# Mutating a minibinder against a cyanobacterial glycosyltransferase

The target is a glycosyltransferase family 1 protein from Cyanobacteriota: MIRKDKPIAKIIEILKDYTKLSDQKCELVLGVPFWQKPKDLDNLGVKMYDTTTEKQYLDLLNEVDILVAYYEKHRYYYRTSGVLSDAACCGCYVITSDYPVLRHQVNWPVSVGSTFKTFDEIPSLLDEAISYIREHGQDNQWLWREKRTAEEIATVFSKGNRE

The starting design is a 78-residue minibinder: MGRIELIYRAIKRILEEHRDQISPADVKILEELAEMMKIDMENGIYDVDDMSAYSLLFVIETIIPGLATLSDYGLSLN

The site includes a target loop carrying Tyr77, Tyr78, Arg79 and Thr80, a patch formed by Pro100, Val101, His104 and Trp108, and a helical stretch around Arg148 to Lys159. The binder meets it mainly with its second and third helices.

All structures and binding effects here are model predictions, and experiments might show something different. Each step mutates the working design, meaning the best one so far.

## Step 1: S55N+F58L+N78Q

The binder's Ser55 touches target Val101 and hydrogen bonds to His104. Its Phe58 rests against target His104 and Trp108, and its Asn78 makes backbone hydrogen bonds with target Lys159 and Gly160.

Carrying these mutations, the binder is predicted to bind less well, so the starting design stays. In a shifted pose, Asn55 bonds to target Arg148, Leu58 adds contacts with target Val156 and Phe157, and Gln78 loses the backbone bonds. This step alone cannot assign the blame.

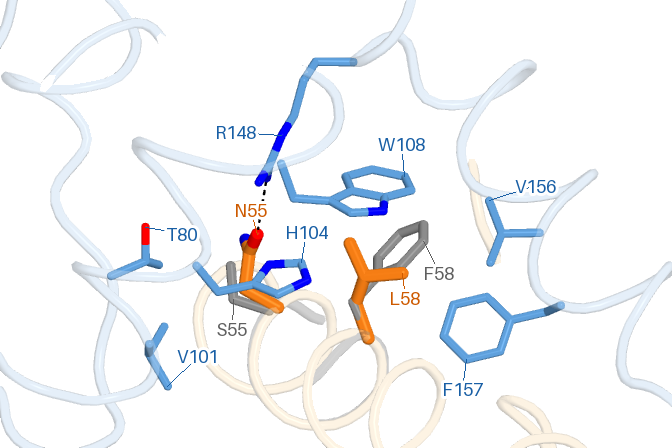
S55N and F58L with the old binder laid onto the new pose, showing old side chains in gray, new ones in orange, and target residues including His104, Trp108 and Arg148 in blue. The close-ups each come from a single predicted structure, whose polar contacts are dashed; only those that persist from model to model count as bonds in the text.

## Step 2: S55F+L77D

Ser55 loses the hydroxyl that bonds to target His104, while Leu77, which only grazes target Val156 and Gly160, becomes acidic.

This binder is expected to bind more weakly than the working design and is dropped. Phe55 spreads across target Thr80, Val101, His104, Gln105 and Arg148, while Asp77 finds no lasting partner. The lost hydrogen bond or a loosened binder tail could be responsible.

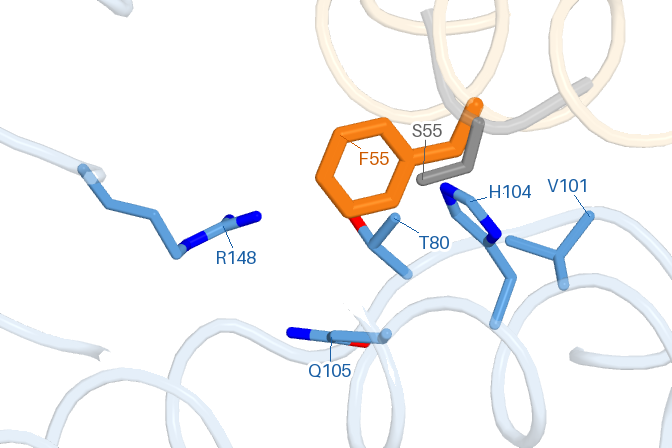
S55F among target Thr80, Val101, His104, Gln105 and Arg148.

## Step 3: S55N

Ser55, beside target Val101 and His104, now changes alone.

Predicted affinity improves, and S55N enters the working design. Asn55 touches target Thr80 and His104 and hydrogen bonds to Arg148. The pose shifts, and binder Tyr54 gains a bond to target Glu151. The longer polar side chain probably reaches a partner that serine cannot.

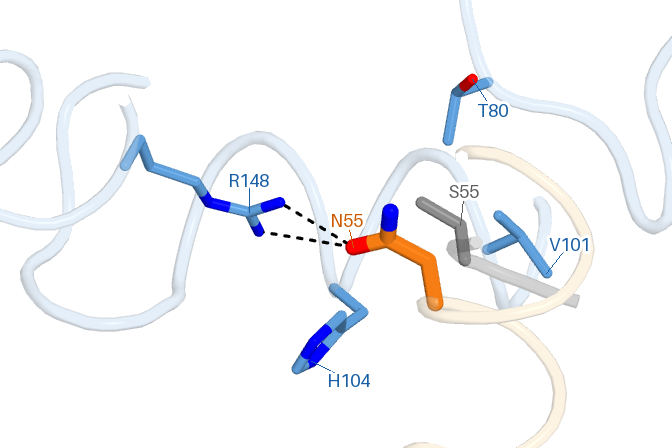
S55N with target Thr80, Val101, His104 and Arg148.

## Step 4: E32F+L33K+N55H

Glu32 forms a salt bridge with target Lys73 and a hydrogen bond with Tyr77. Leu33 lies against target Tyr77 and Tyr78, and Asn55 bonds to target Arg148.

With these mutations, modelled binding is severely impaired, and they are discarded. No reliable pose emerges, so the new contacts are unknown. Removing a salt bridge while putting a charge into a hydrophobic contact is a plausible cause.

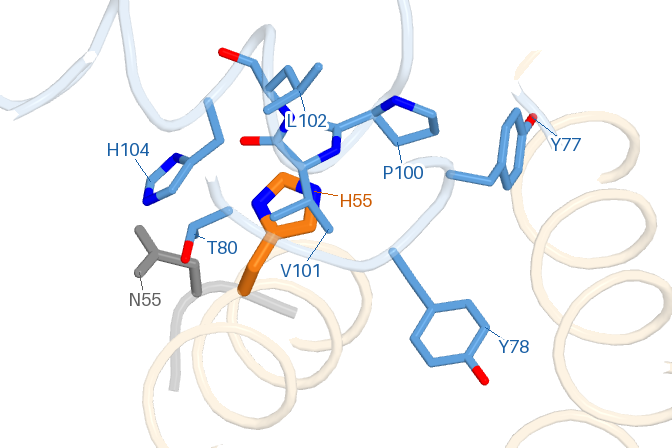
N55H, with the variant laid onto the earlier pose, near target Tyr78, Thr80, Val101 and His104.

## Step 5: Y54A+V59W

Tyr54 hydrogen bonds to target Glu151, and Val59 sits against target Pro100 and His104.

The variant is predicted to bind far more weakly and is set aside. It cannot be placed on the target with confidence. Alanine cannot make tyrosine's hydrogen bond, and tryptophan may be too bulky for valine's space, but their effects are not separated.

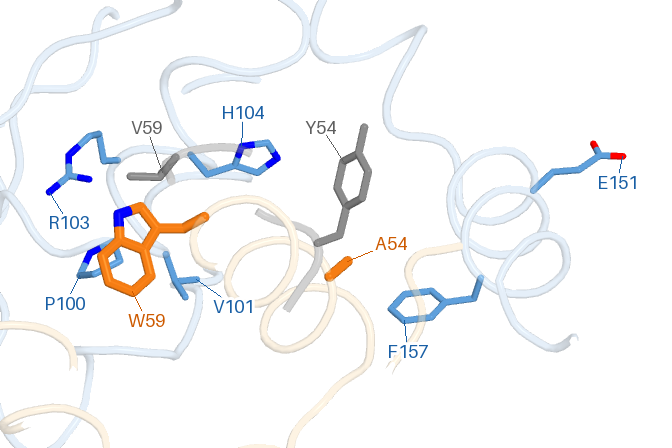
Y54A and V59W with target residues including Pro100, His104 and Glu151.

## Step 6: F58L

Phe58, in the third helix, lays its ring against target His104 and Trp108.

Computed affinity falls sharply, so phenylalanine stays. Leu58 keeps target Trp108 but trades His104 for Ile153 and Phe157. The binder shifts and loses polar links to target Lys73, Thr80 and Glu151. The aromatic ring seems to hold the helix in position, which may also explain step 1.

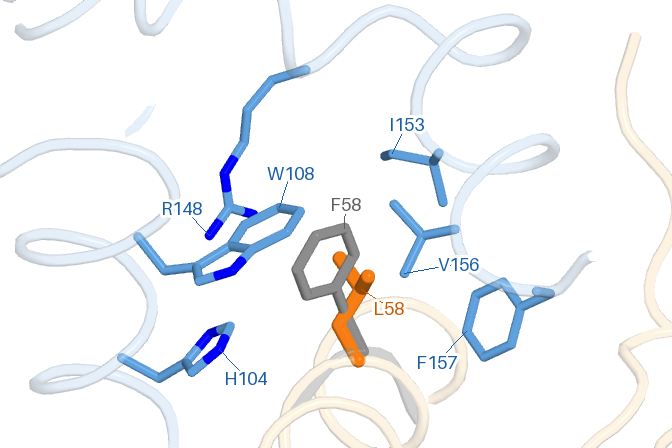
F58L, with the old binder laid onto the new pose, near target His104, Trp108, Ile153 and Phe157.

## Step 7: M51E+N55D+L67I

Met51 touches target Glu152, Asn55 bonds to target Arg148, and Leu67 sits in a binder loop without a steady target contact.

Carrying all three, the binder improves in predicted binding and becomes the working design. The pose moves again: Glu51 forms a salt bridge with target Arg79, and Asp55 hydrogen bonds to the backbone and side chain of target Thr80. Acidic groups plausibly suit this arginine-bearing loop, though no mutation is isolated here.

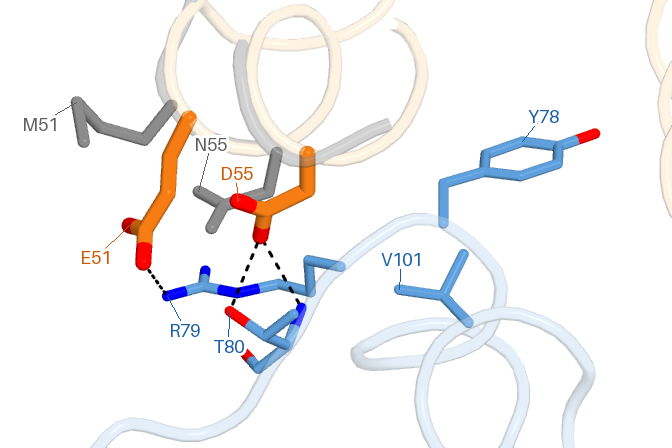
M51E and N55D, with the old binder laid onto the new pose, beside target Tyr78, Arg79, Thr80 and Val101.

## Step 8: L6I+D55N

Leu6, in the first helix, makes no lasting contact with the target, whereas Asp55 grips target Thr80.

This binder is expected to bind about as strongly as the working design, which is retained. Ile6 also lacks a partner, and Asn55 reproduces aspartate's bonds. Hydrogen bonding therefore seems to matter more than charge at position 55, suggesting that N55D alone does not explain the previous gain.

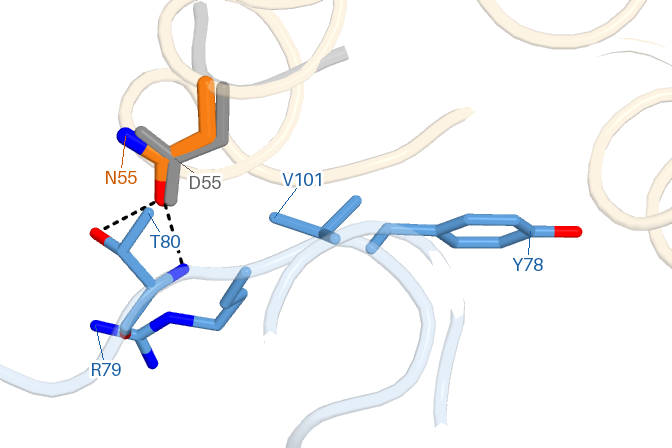
D55N beside target Tyr78, Arg79, Thr80 and Val101.

## Step 9: L56D

Leu56, in the third helix, leans on target Tyr78.

Predicted affinity drops steeply, and leucine is kept. There is no dependable pose to inspect. Aspartate probably fails because it removes a nonpolar contact and puts a charge where shedding water is costly.

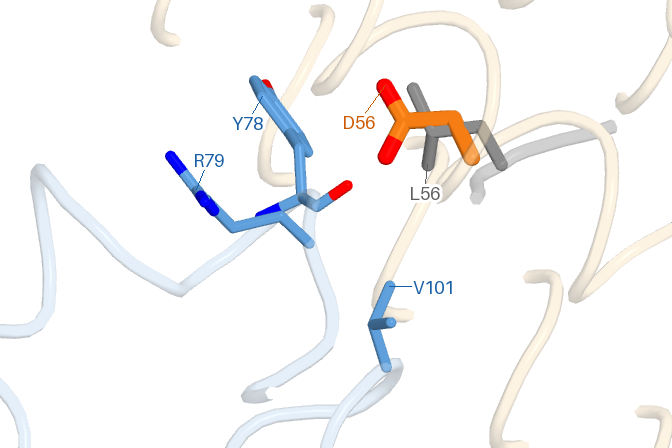
L56D, with the variant laid onto the earlier pose, near target Tyr78, Arg79 and Val101.

## Step 10: I4M+I29Y

Ile4 only brushes target Tyr78, while Ile29 contacts target His104.

With this pair, modelled binding is impaired, and neither is kept. Met4 reaches target Tyr78 and Tyr29 bonds to the backbone of target Pro100, but binder Glu32 and Met36 lose their packing on Pro100 and Tyr78, respectively. The new side chains may gain contacts at their neighbours' expense.

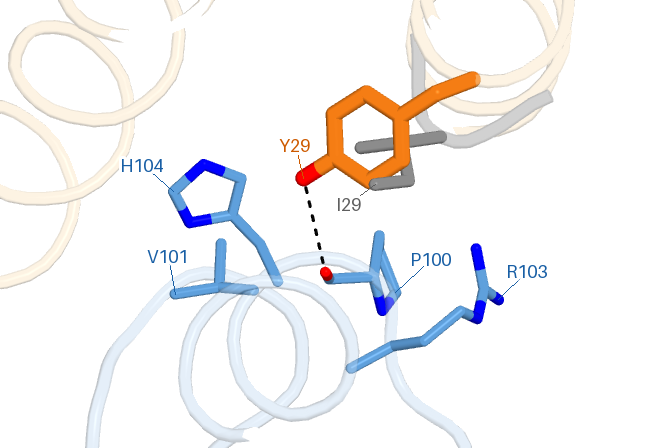
I29Y with target Pro100, Val101, Arg103 and His104.

## Step 11: D47E+E61K

Neither Asp47, in a binder loop, nor Glu61, in the third helix, touches the target consistently.

This binder is predicted to bind more strongly, and both mutations are carried forward. Lys61 forms a salt bridge with target Glu151 and a hydrogen bond with Thr155, while Glu47 remains unengaged. Turning a likely repulsion into an attraction is the natural explanation, although E61K is not tested alone.

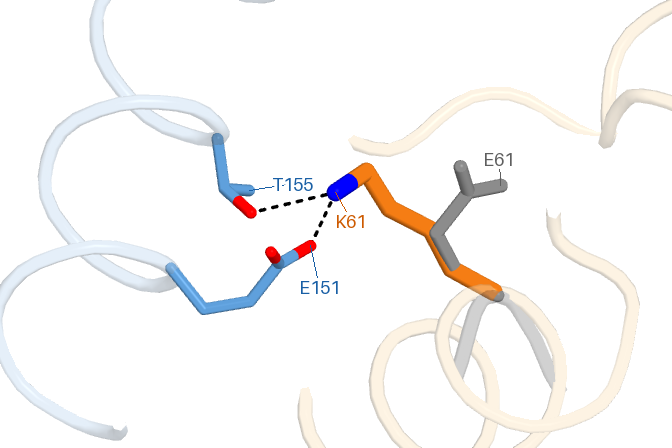
E61K with target Glu151 and Thr155.

## Step 12: I29V+K61H

Ile29 now touches target Pro100 and His104, and Lys61 engages target Glu151 and Thr155.

Computed affinity holds about level, so the working design stays. Val29 keeps only Pro100. His61 hydrogen bonds to Glu151, while binder Tyr54 and Phe58 pick up interactions with Thr155. These may make up for the lost salt bridge.

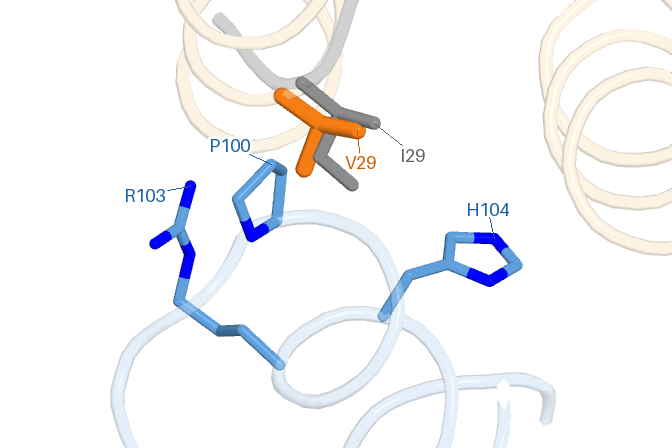
I29V with target Pro100, Arg103 and His104.

## Step 13: E32Y+D55H

Glu32 now rests on target Pro100 and forms a salt bridge with Arg103. Asp55 bonds to target Thr80.

Carrying these mutations, the binder is greatly impaired in predicted binding and is dropped. Tyr32 touches target Asp98, Tyr99, Pro100 and Arg103, and His55 keeps the Thr80 bonds. The lost salt bridge or histidine's bulk may contribute, but the contacts do not readily explain so large a fall.

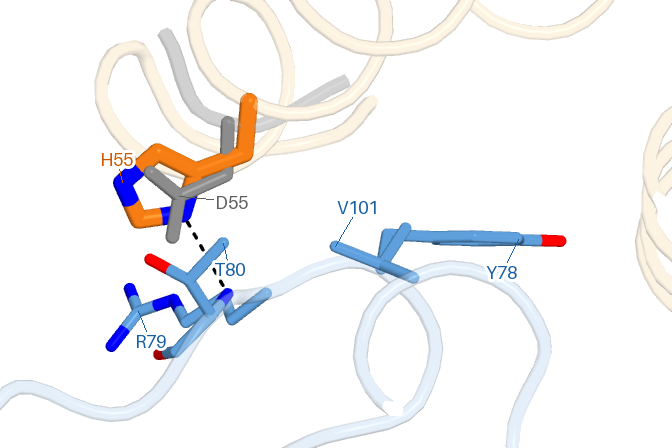
D55H beside target Tyr78, Arg79, Thr80 and Val101.

## Step 14: E32Q+M37K

Glu32 pairs with target Arg103, while Met37 meets target Tyr78 through packing and a backbone hydrogen bond.

The variant is expected to bind far more weakly and is discarded. Its pose is uncertain. Glutamine cannot form the salt bridge, and lysine brings a charge to a nonpolar contact, so either could be at fault.

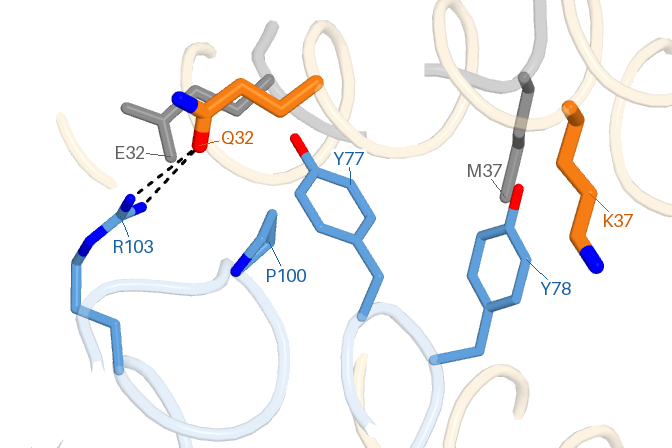
E32Q and M37K with target Tyr77, Tyr78, Pro100 and Arg103.

## Step 15: K28Y

Lys28, in the second helix, sits near another positive charge, target Lys117.

Predicted affinity is essentially maintained, and the mutation is not adopted. Tyr28 removes the like-charge pairing and lies against target Arg103. The repulsion may be mild to begin with, since flexible lysines can be screened by water.

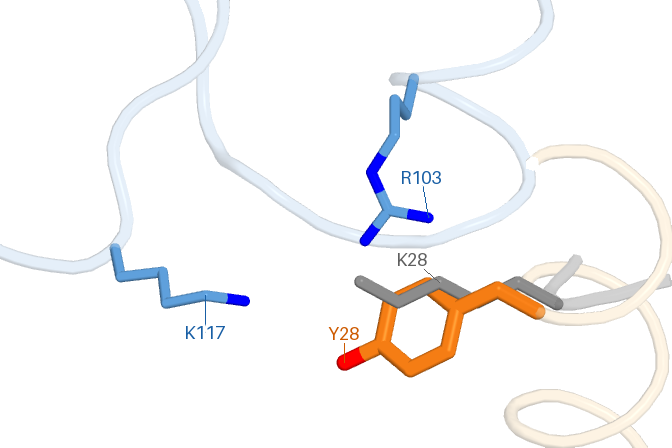
K28Y with target Arg103 and Lys117.

## Step 16: V48I+N78E

Val48, in a binder loop, touches target Tyr78, and the binder's terminal Asn78 touches target Lys159.

With both mutations, modelled binding is about unchanged, and the working design stands. Ile48 preserves valine's contact, while Glu78 only skims Lys159. A mobile chain end may be a poor place to hold a salt bridge.

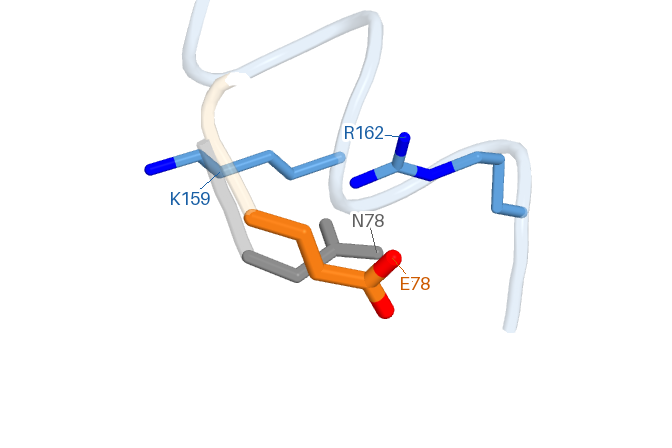
N78E with target Lys159 and Arg162.

## The resulting design

The best design comes from step 11 and is predicted to bind far better than the start. It carries D47E+M51E+S55D+E61K+L67I, with this sequence: MGRIELIYRAIKRILEEHRDQISPADVKILEELAEMMKIDMENGIYEVDDESAYDLLFVIKTIIPGIATLSDYGLSLN

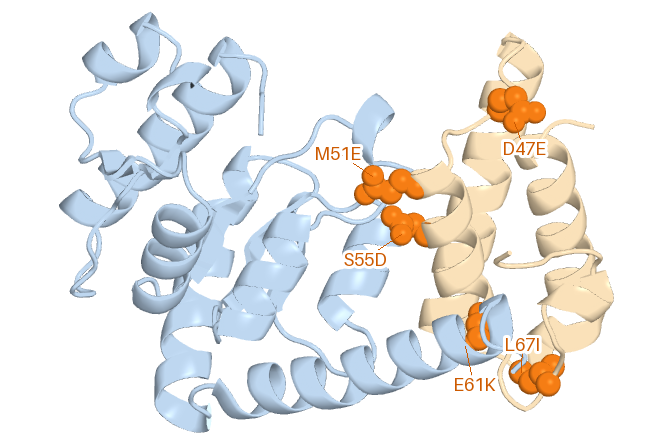
The whole final complex, with the target in pale blue, the binder in pale orange, and side chains that differ from the start as orange spheres.

## What this target wants from a binder

The predictions favor a hydrophobic cradle for target Tyr78, built from binder Leu33, Met36, Met37, Val48 and Leu56. They also favor aromatic Phe58 against target Trp108, with compact Val59 beside target Val101 and His104.

Around that core, the favored designs match the target's polar groups. Binder position 55 suits aspartate or asparagine, bonding to target Thr80. Glutamates at binder positions 32 and 51 pair with target Arg103 and Arg79, and position 61 offers target Glu151 a hydrogen bond donor such as lysine or histidine.

The clearest things to avoid, each predicted to be very costly alone, are aspartate at binder position 56 and leucine at 58. Lysine at 33 or 37, loss of the acid at 32, and aromatic rings at 29, 55 or 59 also accompany weaker predicted binding, though each is seen only alongside other mutations.